The starting design was a 64-residue minibinder that laid two helices against its target, a secretion system C-terminal sorting domain-containing protein from the Bacteroidota/Chlorobiota group.

Target: MLTYFFAATSSVRESDGALPKEFRLEQNYPNPFNPTTTIAYTLPKRSKVSLKVFDVLGREVATLVNQVQEVGAYRAYFSAHGLTSGMYFYQLRADEFSQTRKMTLLK

Starting binder: MTPYEEFLRKMKALSERFRPHLDRFERQIREGGVASLAKEDREEWDRYQAEGDRIEEEYARALQ

Predicted starting complex, target first:
Amino acid sequence: MLTYFFAATSSVRESDGALPKEFRLEQNYPNPFNPTTTIAYTLPKRSKVSLKVFDVLGREVATLVNQVQEVGAYRAYFSAHGLTSGMYFYQLRADEFSQTRKMTLLK
Amino acid sequence: MTPYEEFLRKMKALSERFRPHLDRFERQIREGGVASLAKEDREEWDRYQAEGDRIEEEYARALQ
């Protein structure tokens, strides 16, 4: 049975600065990571945001963000507790924007 | 095959091809941390990252 509760991580809106003019999904840092990493992204407008993590078979292993978020720059924190070393993907969907990046867990 | 399925296929192949290198990187990190990676292993890591970036870009273009 899949564990059905909200992901243990959340995103945090960064302090004031120039408002983003584009959607952006950044490479996670650190990479490789063990067991935690940060995923930064930007929203140029209020958006319905989904940020999910998958394994190489395309199975979802975590949901980090699933909510409406205002314009801004964000950081999501991911903890890979219980996962094995290897390649993973994170996908940001924000309204019409979609981008997917790989990250590598090395325990 | 959809763009997503092609993305997964290529990433899985990359993961499998580089698995022996990833296992070696993991051991080195355990022995002396990330700063202890030998030059050759860092170069191999960079190639692995670059190929992944190429696959990501290809997928992004396919969605346009």

All structures and outcomes here were computed predictions, not laboratory measurements.

On the binder's first helix, Phe7, Leu8, Met11 and Leu14 covered a largely hydrophobic target patch around Met87 and Phe89, while Glu26 and Arg30 hydrogen-bonded to target Ser85 and Lys107. The second helix brought Trp45 and Tyr48 to target Thr104, Gln49 and Glu56 to target Lys102, and Tyr59 to target Thr100. Each trial swapped binder residues in the running best, initially this design.

Trial 1 put lysine in place of Gln49, and the binder was predicted to hold the target far more loosely. The glutamine had hydrogen-bonded to target Lys102, whereas the variant could not be placed reliably. Lysine probably both removed a hydrogen-bond acceptor and set one positive charge against another.

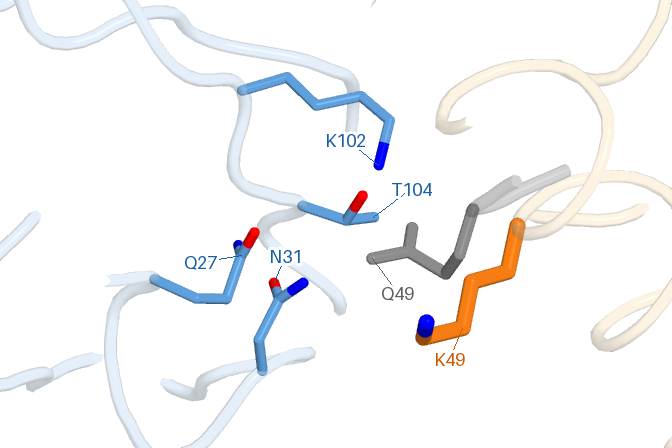
Lysine in place of binder Gln49 near target Asn31, Lys102 and Thr104, with the old side chain gray, the new one orange and target residues blue. Only one of the repeated predictions is pictured each time, with dashes for its possible hydrogen bonds; the discussion ignores those that don't recur across predictions.

In trial 2, tyrosine in place of Glu56 was judged likely to be very detrimental to binding. The glutamate had formed a salt bridge with target Arg101 and a hydrogen bond to the backbone of target Lys102. No dependable binding arrangement emerged with tyrosine, suggesting that a bulky neutral ring could not stand in for the carboxylate.

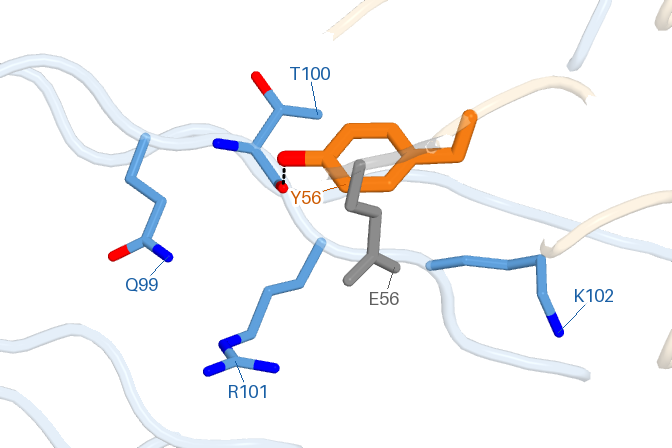
Tyrosine in place of binder Glu56, with target Thr100, Arg101 and Lys102.

With phenylalanine in place of Tyr4, trial 3 showed a gain in predicted affinity. The tyrosine had grazed target Phe54 and Gly58, and the phenylalanine only brushed target Gln91. Elsewhere, binder Ile29 reached target Pro32 and binder Tyr48 reached target Lys102, though binder Arg19 lost a hydrogen bond. The ring's own faint contacts did not explain the gain. This became the running best.

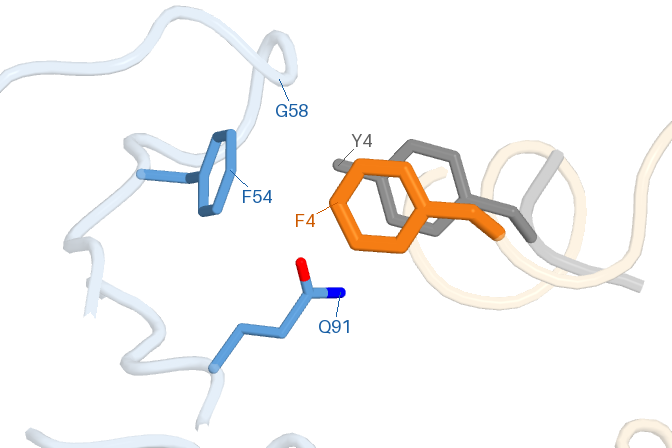
Phenylalanine in place of binder Tyr4, with target Phe54, Gly58 and Gln91.

Trial 4 combined proline in place of Lys12 with glutamate in place of Arg19, leaving the running best much the stronger predicted binder. Lys12 had rested against target Leu57; neither new residue kept a lasting contact. The binder shifted, and its Phe7 left target Phe89 and Thr100. Proline may have distorted the helix, though the swaps were not separated.

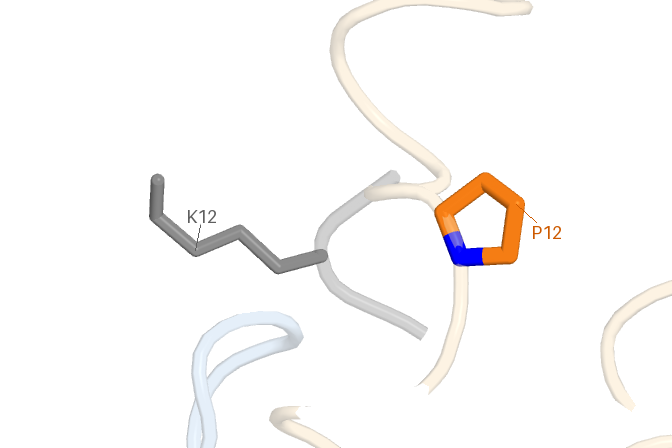
Proline in place of binder Lys12, with the old binder laid onto the new pose and no target residue near enough to draw.

Introduced in trial 5, glutamate in place of Phe25 and glutamine in place of Gly52 produced a large loss in modelled binding. Phe25 had not engaged the target, Gly52 had just skimmed target Lys102, and the variant's position was uncertain. Glutamine might have crowded the interface, or glutamate might have weakened the binder's own hydrophobic packing.

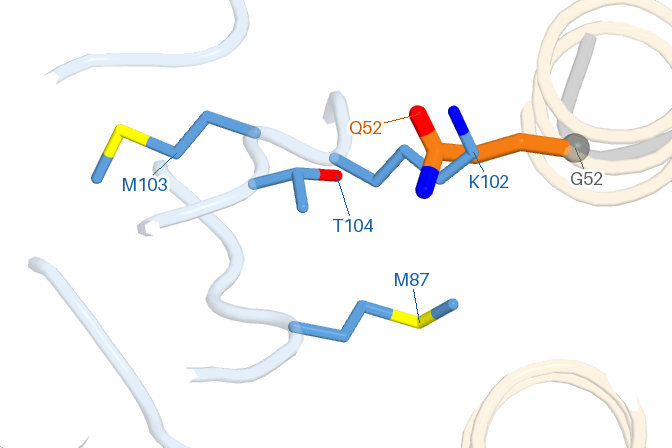
Glutamine in place of binder Gly52, overlaid on the earlier pose beside target Met87, Lys102 and Thr104.

Trial 6 had tyrosine in place of Phe4 and aspartate in place of Tyr48, and was predicted to bind far less tightly. Tyr48 had lain against target Met87 and Lys102 and hydrogen-bonded to target Thr104; the aspartate kept none of this. Although binder Tyr4 now met target Phe89, trading a broad ring for a short, charged side chain at 48 seemed the likelier cause.

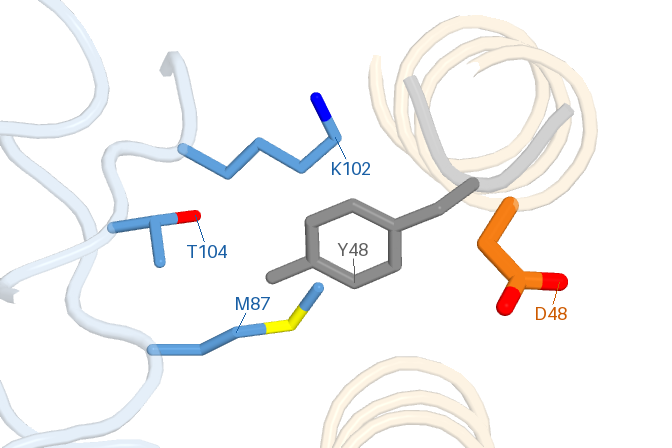
Aspartate in place of binder Tyr48, with target Met87, Lys102 and Thr104.

In trial 7, arginine in place of Tyr59 was expected to harm binding severely. The tyrosine had sat against target Thr100, which the arginine scarcely reached, and binder Tyr48 lost touch with target Lys102. A flat ring apparently covered this part of the strand better than a flexible, charged chain.

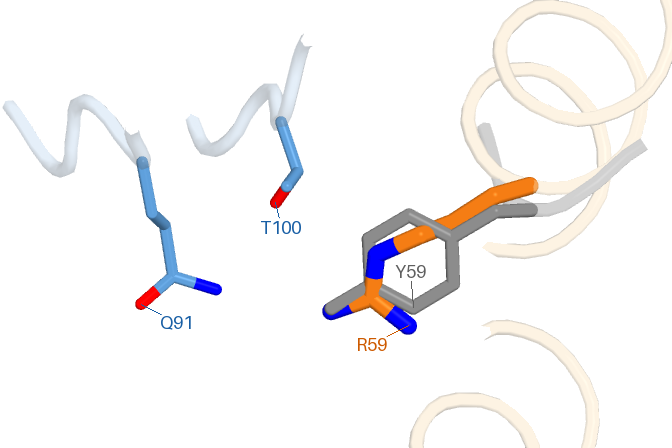
Arginine in place of binder Tyr59, with target Gln91 and Thr100.

Carrying alanine in place of Asp23 and proline in place of Lys39, the trial 8 binder gained predicted affinity. Neither position engaged the target before or after. Binder Glu26 and Leu63 picked up target Lys107 and Ser98 respectively, while binder Leu22 left target Leu106. The effect was presumably indirect: alanine favors helices, and proline can suit a helix's first turn. Both swaps were carried forward.

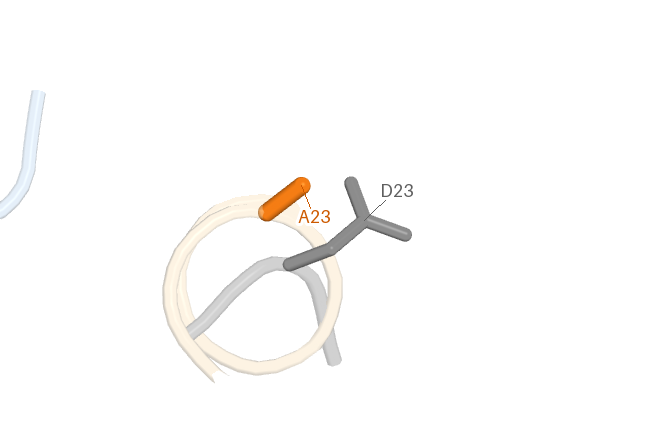
Alanine in place of binder Asp23, with no target residue within drawing range.

In trial 9, glutamate in place of Ala38 left the running best roughly matched in predicted binding. Neither side chain at this loop position made lasting contact with the target, so the added charge probably faced solvent. The swap was not kept.

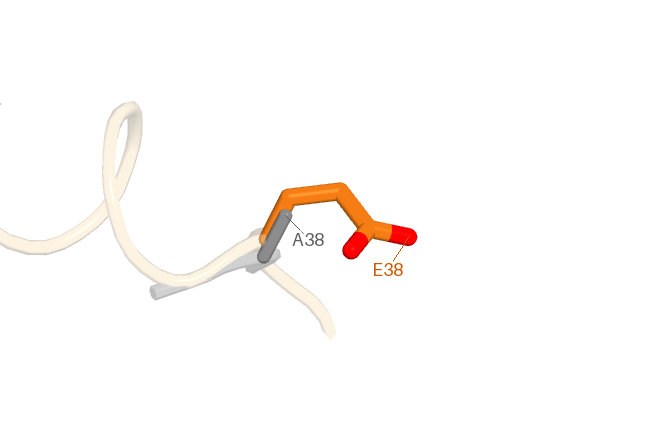
Glutamate in place of binder Ala38, with no target residue close enough to show.

Together in trial 10, glutamine in place of Ser15 and glutamate in place of Arg30 produced a loss in computed binding. The glutamine kept the serine's contact with target Met87 and added a hydrogen bond to its backbone. However, Arg30's hydrogen bond to the backbone of target Lys107 vanished, as did binder Glu26's to target Ser85. Glutamate cannot donate such a bond as arginine does, and those losses may have outweighed the addition.

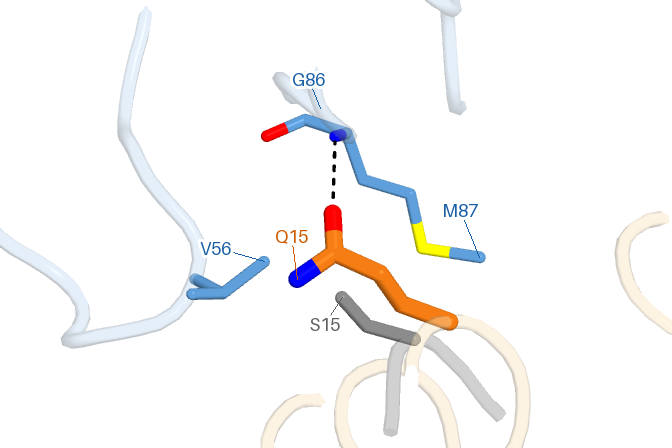
Glutamine in place of binder Ser15, with target Val56, Gly86 and Met87.

Trial 11 paired tryptophan in place of Glu56 with histidine in place of Leu63, and predicted binding was much looser. The complex could not be modelled with confidence. Leu63 had touched target Ser98, but losing Glu56's salt bridge to target Arg101 was the stronger suspect, given trial 2.

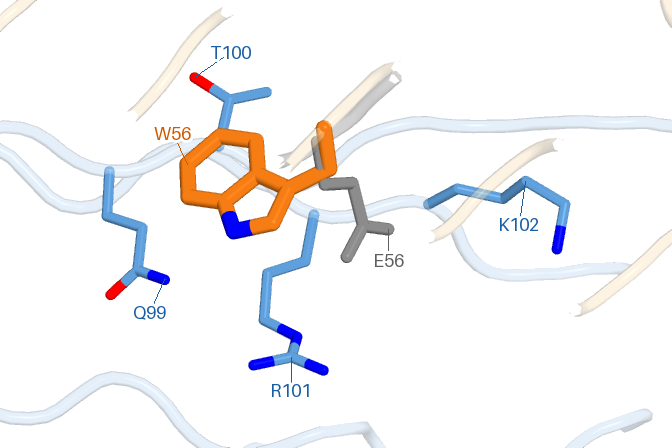
Tryptophan in place of binder Glu56, overlaid on the earlier pose beside target Thr100, Arg101 and Lys102.

In trial 12, tryptophan in place of Glu26 with phenylalanine in place of Tyr59 was predicted to be detrimental to binding. Phenylalanine still covered target Thr100. Tryptophan stayed against target Leu106 and Lys107 and hydrogen-bonded to the latter's backbone, but binder Arg30 lost its own bond there, and Glu26's bond to target Ser85 was gone. That pointed toward position 26, without clearing position 59.

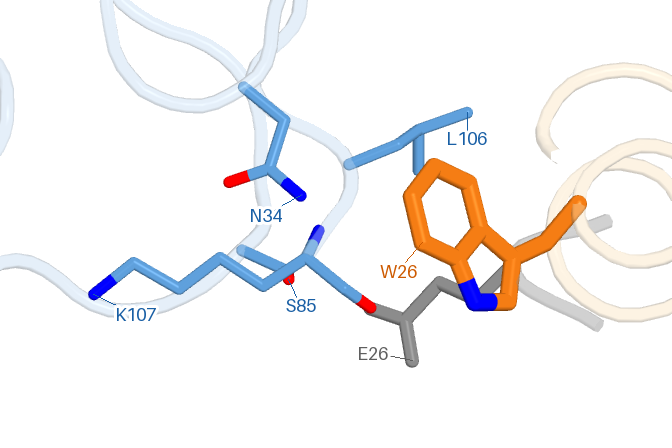
Tryptophan in place of binder Glu26, with target Ser85, Leu106 and Lys107.

With glutamine in place of Phe7 and valine in place of Glu56, trial 13 showed a steep loss of predicted affinity. Phe7 had covered target Phe89 and Thr100, whereas glutamine only grazed Phe89. Valine made neither of Glu56's polar bonds, and binder Tyr48 lost its hydrogen bond to target Thr104. Either the missing ring or the missing charge could have been responsible.

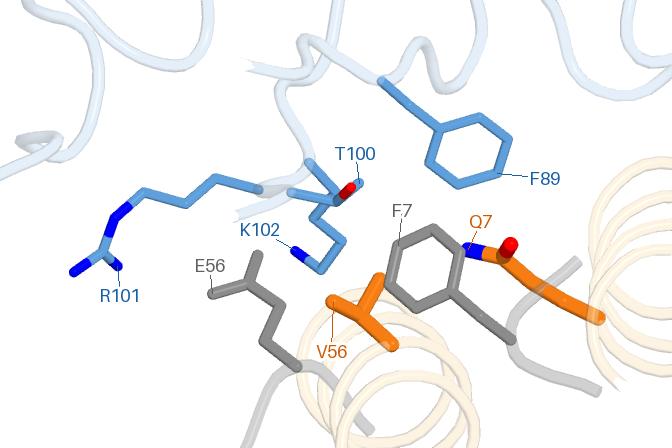
Glutamine in place of binder Phe7 and valine in place of binder Glu56, with target Phe89, Thr100, Arg101 and Lys102.

Trial 14 put tyrosine in place of Phe4 and glycine in place of Lys12, and was predicted to bind about as well as the running best. The ring's light touch moved from target Gln91 to Gly58, and glycine gave up the contact with target Leu57. That contact appeared dispensable, and trial 3's preference for phenylalanine was not evident in this combination. Neither swap was kept.

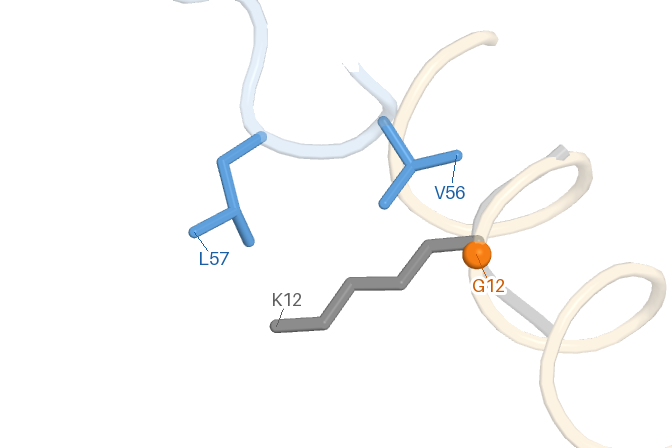
Glycine in place of binder Lys12, with target Val56 and Leu57.

Introduced in trial 15, phenylalanine in place of Leu8 and methionine in place of Gln49 reduced modelled binding. The ring kept the leucine's contacts with target Gly58 and Phe89 and added target Phe54 and Val56. Methionine, however, only brushed target Asn31 and Lys102, without the glutamine's hydrogen bond. As in trial 1, losing that bond may have mattered, though the larger ring was never tested alone.

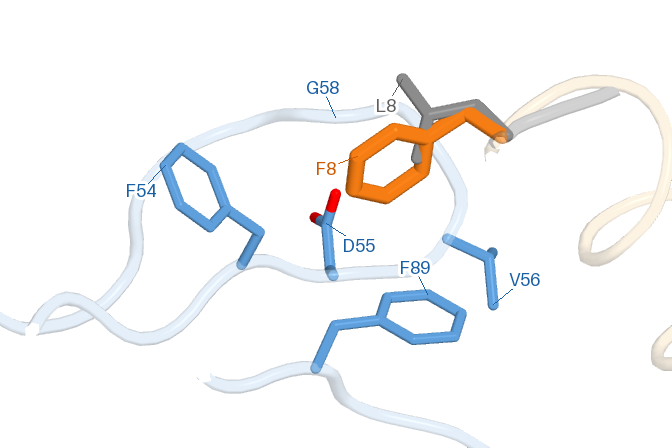
Phenylalanine in place of binder Leu8, with target Phe54, Val56, Gly58 and Phe89.

Trial 16, with lysine in place of Pro20 and arginine in place of Glu44, was predicted to bind more tightly. Neither position had a lasting target contact in either design. Binder Met11 and Ser15 moved from target Met87 to target Val56, and binder Phe4 met target Phe89 as Met11 left it. Removing a mid-helix proline may have reseated the first helix, but the arginine could also have contributed. This became the running best.

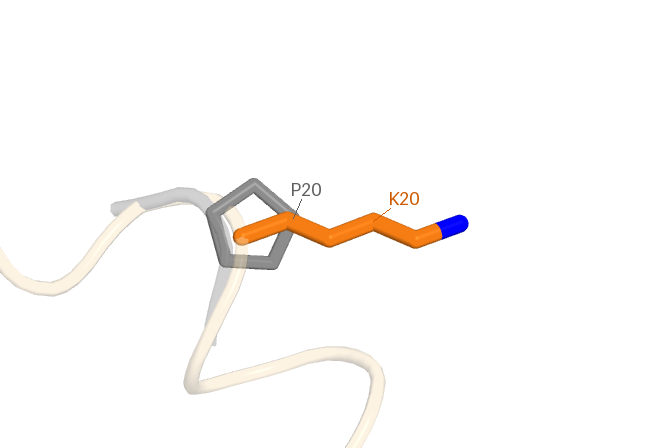
Lysine in place of binder Pro20, with no target residue near enough to appear.

In trial 17, arginine in place of Leu14 with tyrosine in place of Glu56 was expected to be highly detrimental to binding. No trustworthy placement was found. Leu14 had offered target Met87 a hydrophobic partner, but the tyrosine alone had caused a similar loss in trial 2, so little could be learned about the arginine.

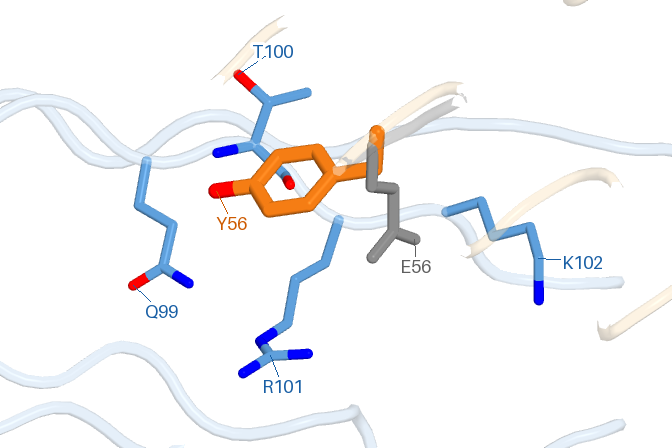
Tyrosine in place of binder Glu56, superimposed on the earlier pose near target Thr100, Arg101 and Lys102.

Bearing methionine in place of Phe25 and phenylalanine in place of Glu56, the trial 18 binder showed a large drop in predicted affinity. Its position on the target was unresolved. Phe25 had only skimmed target Leu106, so the loss of Glu56's bonds to target Arg101 and Lys102 was again the more plausible explanation.

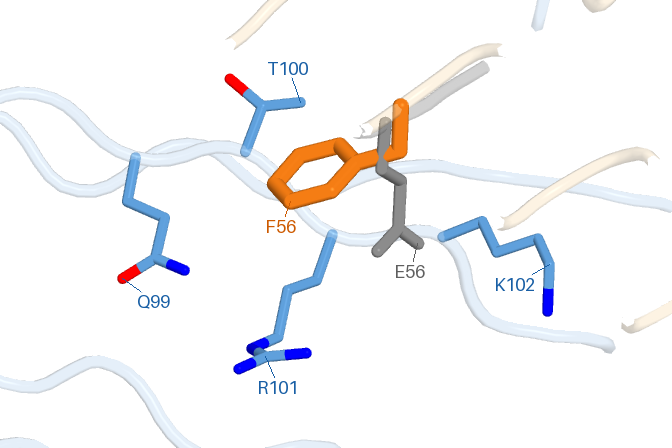
Phenylalanine in place of binder Glu56, laid onto the earlier pose with target Thr100, Arg101 and Lys102.

The best design overall came from trial 16 and carried Phe4, Lys20, Ala23, Pro39 and Arg44. It was predicted to bind far better than the start, with a confidently modelled interface.

Final binder: MTPFEEFLRKMKALSERFRKHLARFERQIREGGVASLAPEDRERWDRYQAEGDRIEEEYARALQ

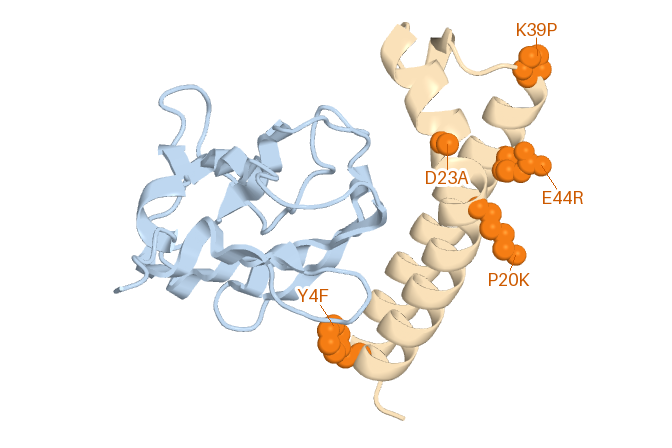
The whole final complex, with the target pale blue, the binder pale orange and side chains that differ from the start as orange spheres.

For this target, the predictions favored hydrophobic cover combined with well-placed polar bonds. In the final model, binder Phe4, Phe7, Leu8, Met11, Leu14 and Phe18 covered the target's Val56, Leu57, Met87 and Phe89, while binder Ile29 and Trp45 met target Pro32 and Leu106. Binder position 56 called for glutamate, bonding to target Arg101 and the Lys102 backbone; every variant without it fared far worse. Target Lys102 suited the binder's hydrogen-bond acceptor Gln49 and acidic Asp53, and target Thr100 suited a ring such as binder Tyr59. On weaker evidence from paired swaps, the predictions favored binder Glu26 and Arg30 by target Ser85 and Lys107, and binder Tyr48, although its contacts were not prominent in the final model.

The predictions argued against lysine at binder position 49, arginine at 59, aromatic or other hydrophobic residues at 56 and, less certainly, proline within the first helix. Added contacts did not guarantee better predicted binding when existing hydrogen bonds were lost. The gains came from swaps at the rim or away from the target, with the central side chains left intact.